Engineer: How does a nanobody grip a largely helical surface where greasy side chains lie among charged ones? Covering the former sheds water favorably, but burying a charge without a partner is costly.

The target is an ATP-binding protein from Victivallis, possibly one domain of it: MYKEFLFHLPNDIGKLMQLAAEIRQLKEYEDLSPKTQYVLDLALEEMATNIIKYGYDEPGTRTIEISVGFNQKDLRLVLSDDGHEFNPLEAQAPAEAGIEERDIGGMGIYLTRNLVRSMEYERKENRNVLSICIDKE

The starting nanobody is: QVQLQESGGGLVQAGGSLRLSCAASGSSFSNRIMGWYRQAPGKEREFVAAIDPLEVTEYADSVKGRFTISRDNAKNTVYLQMNSLKPEDTAVYYCAVKLILDGGNYYWGQGTQVTVSS

Analyst: The structures and outcomes here are all computed, and none is a measurement. Numbering is sequential along each chain, with no antibody scheme. Initially, the binder's CDR2 rests on target Tyr38 and Leu111, while CDR3 meets target Glu45 through backbone hydrogen bonds and salt bridges from Lys98 to Glu45 and Glu46. Each variant is compared with the parent sequence, the best design so far.

Engineer: What does D52W do in CDR2?

Analyst: Predicted affinity falls. Binder Asp52 hydrogen-bonds to target Tyr38 and lies against Leu111, whereas the tryptophan variant has no reliable modelled placement. A bulky ring may fit poorly where a short polar side chain sits. The parent sequence stays.

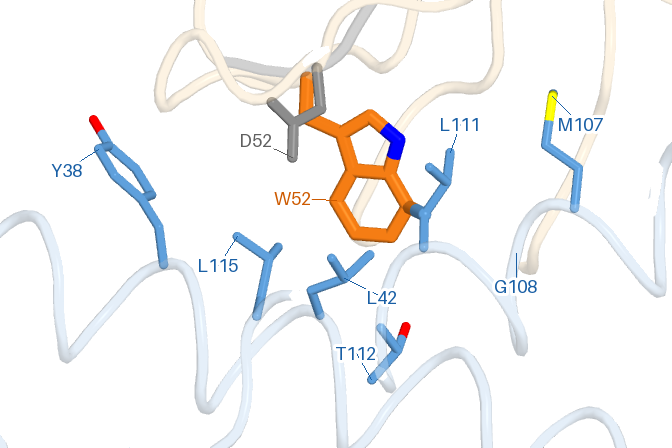
D52W near target Tyr38 and Leu111, with the old side chain gray, the new one orange and target residues blue. Throughout, dashed lines are the polar contacts of just the one model drawn; the discussion ignores those that don't recur across predictions.

Engineer: And L101F, in CDR3?

Analyst: Computed binding goes up, so this becomes the parent sequence. Like the leucine, binder Phe101 rests on target Asp41 and keeps a backbone hydrogen bond to Glu45, though neighboring binder Asp102 loses its own. The contacts don't explain the gain; perhaps the ring covers the surface better.

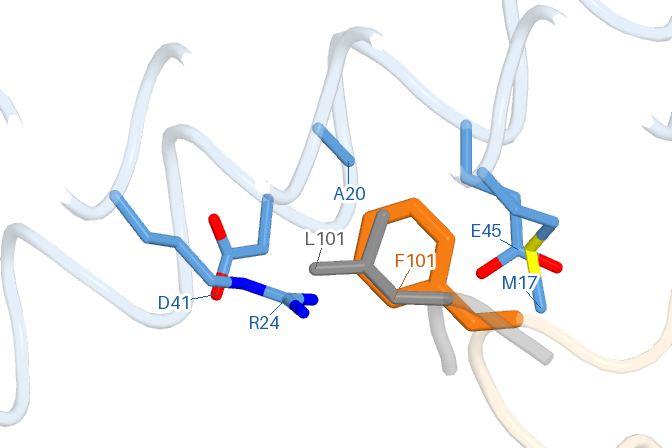
L101F with target Met17, Ala20, Asp41 and Glu45.

Engineer: How about F29S, D52E and G104R together?

Analyst: The combination is predicted to be deleterious and is dropped. Beforehand, binder Phe29 has no stable contact, Gly104 only grazes target Glu45 and Lys53, and Asp52 bonds to Tyr38. Afterward, the complex cannot be modelled with confidence. Lengthening residue 52 is a suspect, given the tryptophan result, but it isn't isolated.

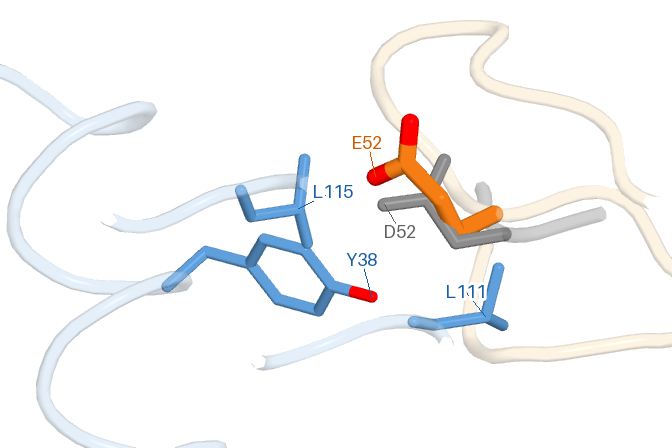
D52E beside target Tyr38, Leu111 and Leu115.

Engineer: What comes of P53F, T57I and F101H?

Analyst: They are predicted to be neutral, leaving the parent sequence in place. Binder residue 53 still touches target Tyr38, and residue 57 keeps its hydrogen bond to Asn114, which uses the backbone and so can survive a side-chain swap. His101 retains the phenylalanine's contacts, reaches target Arg24 and hydrogen-bonds to Asp41, while binder Tyr106 bonds to Glu46. These new bonds may merely repay the water they displace.

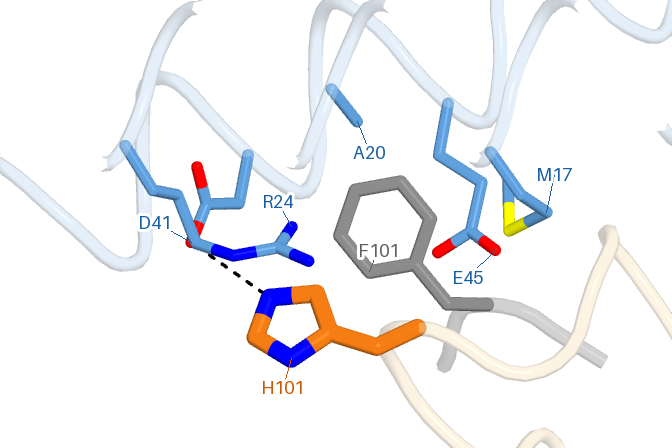
F101H among target Arg24, Asp41 and Glu45.

Engineer: What about N31R, E58I and I100V?

Analyst: Predicted affinity rises, and all are carried forward. Binder residue 31, previously unengaged, now forms a salt bridge with target Asp41, albeit near the like charge of Arg24. Glu58 touched target Tyr110 and hydrogen-bonded to Asn114; Ile58 instead nestles against Pro94, Met107, Tyr110 and Leu111, a plausible match for a nonpolar side chain. Val100 extends the isoleucine's Tyr38 contact to Asp41 and Leu42. The binder also shifts, bringing Phe101 onto target Leu16 and Leu44 and giving up some framework contacts, so no single substitution can take the credit.

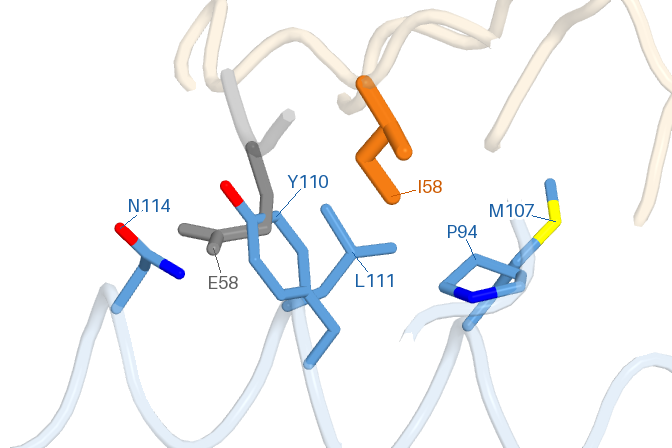
E58I with target Pro94, Met107, Tyr110 and Leu111.

Engineer: Where do P53A, G104R and Y106R lead?

Analyst: This set is predicted to be beneficial and joins the parent sequence. Binder Ala53 keeps the proline's contact with target Tyr38. Arg106 forms a salt bridge with target Asp103, in a loop the tyrosine only brushed, and binder Tyr37 gains hydrogen bonds to that loop's backbone. Anchoring the loop may outweigh the losses: Arg104 lacks the glycine's backbone bond to target Glu45, and binder Lys98 lets go of Glu46.

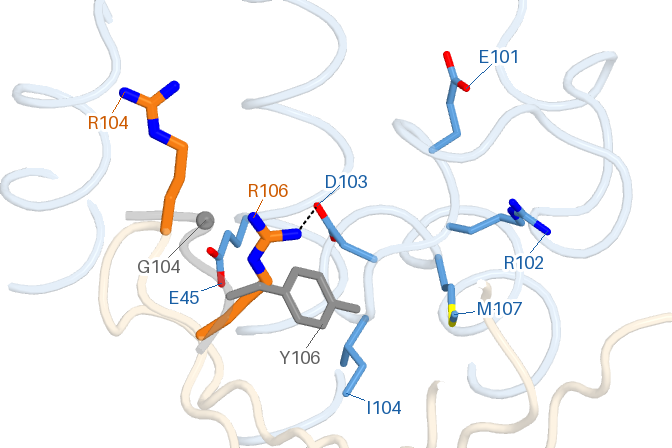
Y106R and G104R near target Glu45, Arg102, Asp103 and Ile104.

Engineer: Then R32N with L99I?

Analyst: Computed binding goes up, and both are kept. Neither binder position had a stable contact; now Asn32 skims target Tyr38 and Ile99 still has none. Binder Lys98 regains its salt bridge to target Glu46, while Tyr37 and Arg106 lose some hold on the target loop. The contacts offer no clear cause, so the effect may be indirect, through the shape of the binder's loops.

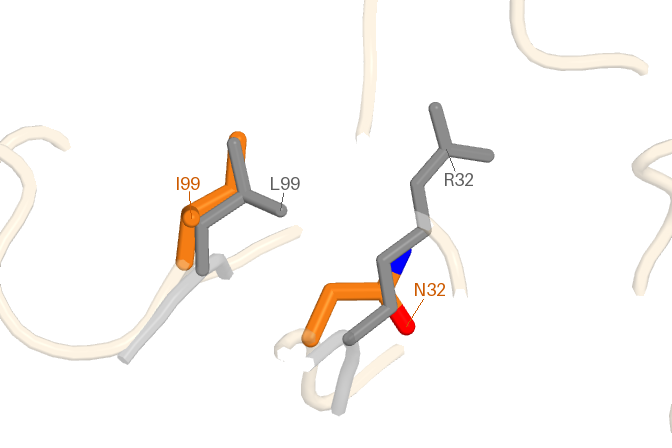
R32N and L99I, with no target residue close enough to draw.

Engineer: How does F29S fare alongside K98R?

Analyst: Predicted affinity rises, making this the parent sequence. Binder residue 29 stays off the target, and Arg98 bridges target Glu45 and Glu46 as the lysine did. Binder Arg104 now pairs with Glu45, and Val56 gains contact with target Tyr110. Arginine's broad charged group may suit the adjacent carboxylates, though F29S could contribute. Since F29S and G104R are now both accommodated, D52E looks the likelier cause of their earlier joint setback.

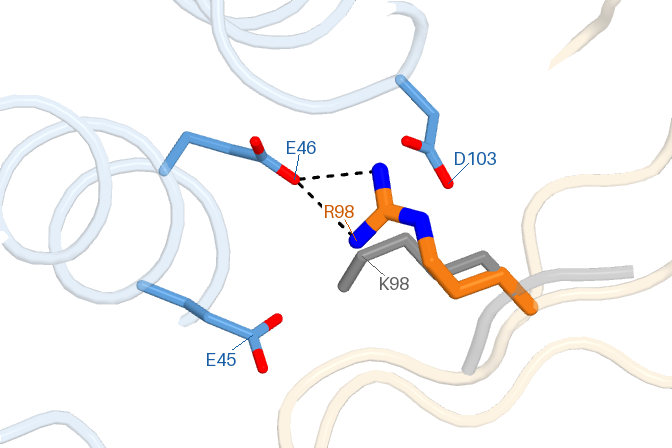
K98R with target Glu45, Glu46 and Asp103.

Engineer: What happens with V100H alone?

Analyst: Computed binding goes down sharply, and it is discarded. Binder Val100 fits against target Tyr38, Asp41 and Leu42. Histidine hydrogen-bonds to Tyr38 and Glu45 but leaves Asp41, while binder Arg104 loses its Glu45 salt bridge and Val56 parts from target Tyr110. The larger, polar ring probably disturbs a snug site, at a cost its hydrogen bonds cannot cover.

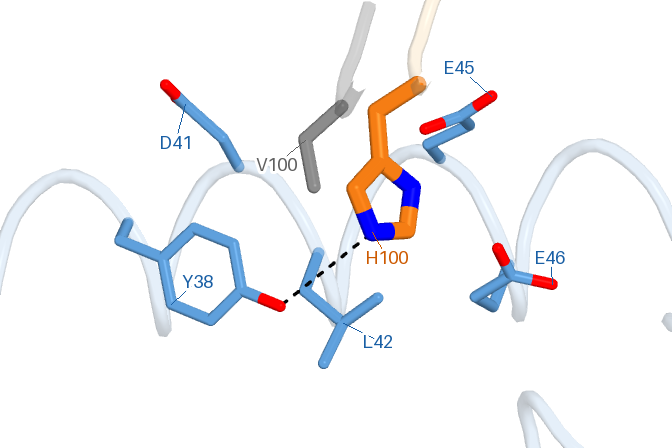
V100H amid target Tyr38, Asp41, Leu42 and Glu45.

Engineer: And L54F with R98L?

Analyst: The pair is predicted to be strongly deleterious, so the parent sequence stands. Binder Leu54 spans target Lys35, Tyr38 and Leu115; phenylalanine misses Leu115, and its CDR2 neighbors lose contacts with Tyr38, Tyr110 and Leu111. Binder Leu98 touches target Ile104 but cannot pair with the glutamates. Either a displaced CDR2 or the missing charge could be responsible.

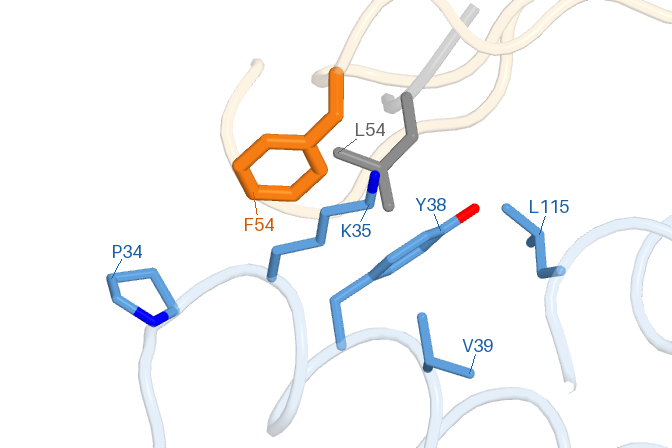
L54F beside target Lys35, Tyr38 and Leu115.

Engineer: What is the effect of I58F, R98N and F101M?

Analyst: Predicted affinity holds about level, and they aren't adopted. Binder Phe58 keeps target Met107 and Tyr110 but loses Leu111. Met101 occupies the same patch as the phenylalanine, including target Leu16, Met17, Ala20 and Leu44. Asn98 forfeits the salt bridges and has no lasting contact. Those bridges therefore seem dispensable here, unless the other substitutions compensate.

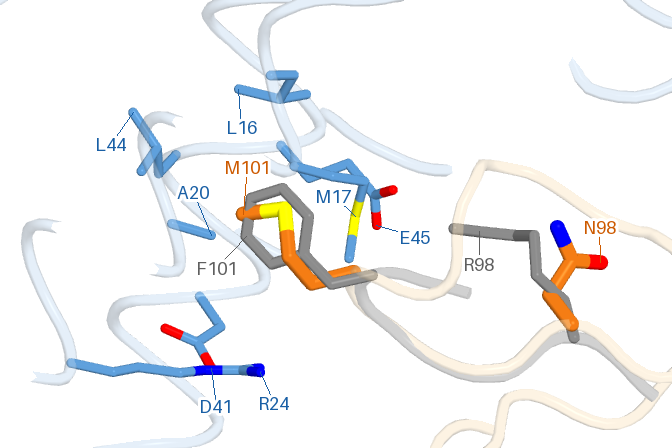
F101M and R98N with target Leu16, Met17, Ala20, Leu44 and Glu45.

Engineer: How about R98F plus R104Y?

Analyst: Computed binding goes down, so neither is kept. Both binder arginines paired with target Glu45 and Glu46; Phe98 finds no steady partner, and Tyr104 hardly reaches Glu45. Removing both charges probably leaves this acidic patch poorly matched, whereas the previous variant still had Arg104.

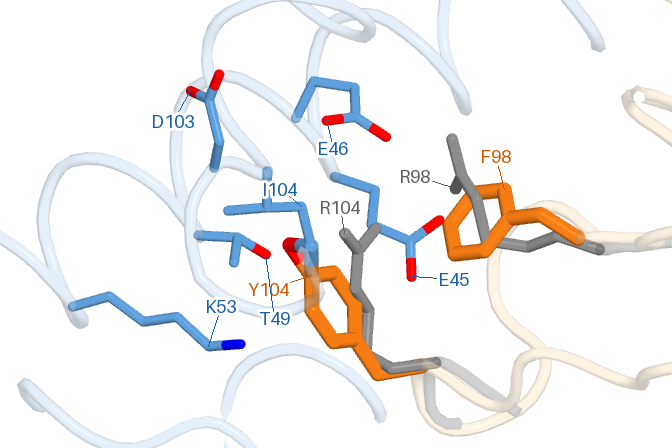
R104Y and R98F near target Glu45, Glu46 and Ile104.

Engineer: What of L54I with R98N?

Analyst: Predicted affinity falls steeply, and the parent sequence is retained. Binder Ile54 still meets target Lys35, Tyr38 and Leu115, but nearby Val56 loses Tyr110 and Asn114. Binder Asn98 trades the salt bridges for backbone hydrogen bonds to target Arg102 and Ile104. R98N was tolerated in other company, so suspicion falls on isoleucine's branching near the backbone, without proof.

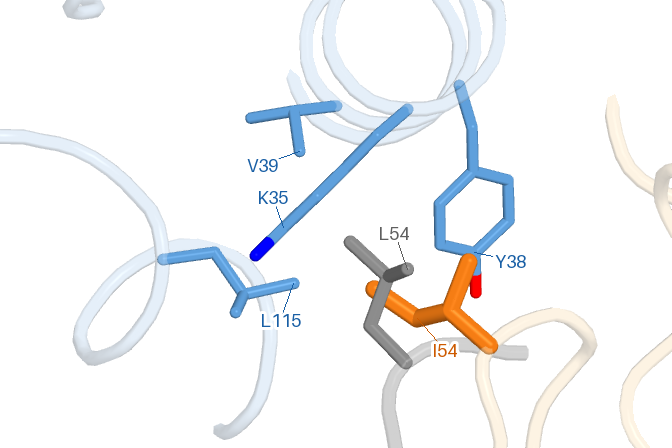
L54I with target Lys35, Tyr38, Val39 and Leu115.

Engineer: And the combination A53T, L54V and R98F?

Analyst: It is predicted to be highly deleterious and is set aside. The binder shifts: Thr53 only grazes target Tyr38, where alanine sat against it, though Val54 keeps the leucine's partners. Phe98 touches target Ile104 in place of the glutamates, and binder Arg104 loses its bridge to Glu45. Changes in CDR2 and lost charge pairing may both contribute.

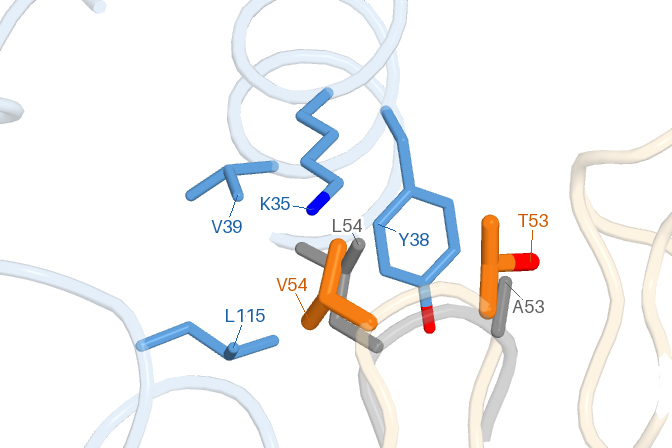
L54V and A53T near target Lys35, Tyr38 and Leu115.

Engineer: What do R31Y and L54F do?

Analyst: Computed binding goes down by a wide margin, so both are left out. Binder Tyr31 exchanges the salt bridge with target Asp41 for hydrogen bonds to Tyr29 and Gln37. Phe54 reaches target Pro34 but again misses Leu115, and the same neighboring CDR2 contacts disappear. That repeat implicates position 54, even with Arg98 intact, although R31Y may add to the loss.

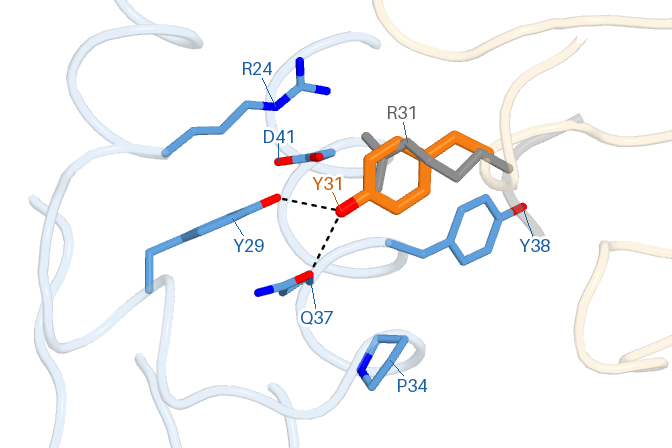
R31Y among target Arg24, Tyr29, Gln37 and Asp41.

Engineer: Which design comes out best overall?

Analyst: The parent sequence established by F29S and K98R, which also carries N31R, R32N, P53A, E58I, L99I, I100V, L101F, G104R and Y106R. Its predicted affinity is far above the start's, with a confidently modelled interface.

Its sequence is: QVQLQESGGGLVQAGGSLRLSCAASGSSSSRNIMGWYRQAPGKEREFVAAIDALEVTIYADSVKGRFTISRDNAKNTVYLQMNSLKPEDTAVYYCAVRIVFDGRNRYWGQGTQVTVSS

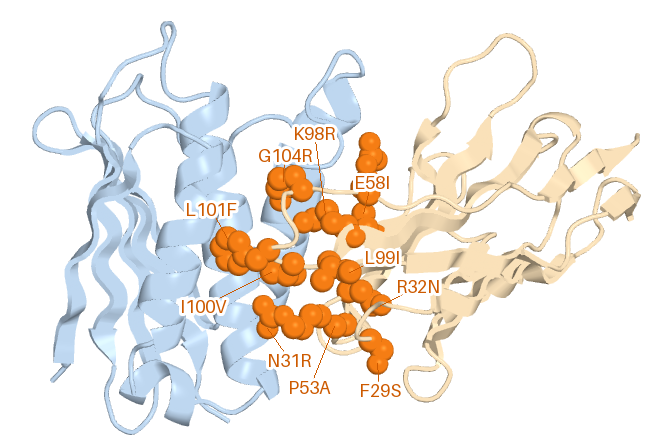
The final complex, with the target pale blue, the binder pale orange and side chains that differ from the start as orange spheres.

Engineer: So what does this target want from a binder?

Analyst: The predictions favor close nonpolar packing with positive charges beside it. In CDR2, they favor Asp52 bonded to target Tyr38, Leu54 across Lys35, Tyr38 and Leu115, and Val56 and Ile58 on the patch around Tyr110 and Leu111. In CDR3, they favor compact Val100 against target Tyr38 and Leu42, and a sizable side chain such as Phe101 over Leu16, Met17 and Leu44. Binder Arg98 and Arg104 complement target Glu45 and Glu46, while Arg31 pairs with Asp41.

They argue against enlarging binder residue 52, placing histidine at 100, or removing the charges at 98 and 104 together. Every variant replacing Leu54 also has much weaker predicted binding, though each carries other substitutions. On this surface, the predictions favor preserving the fit over adding hydrogen bonds that disturb it.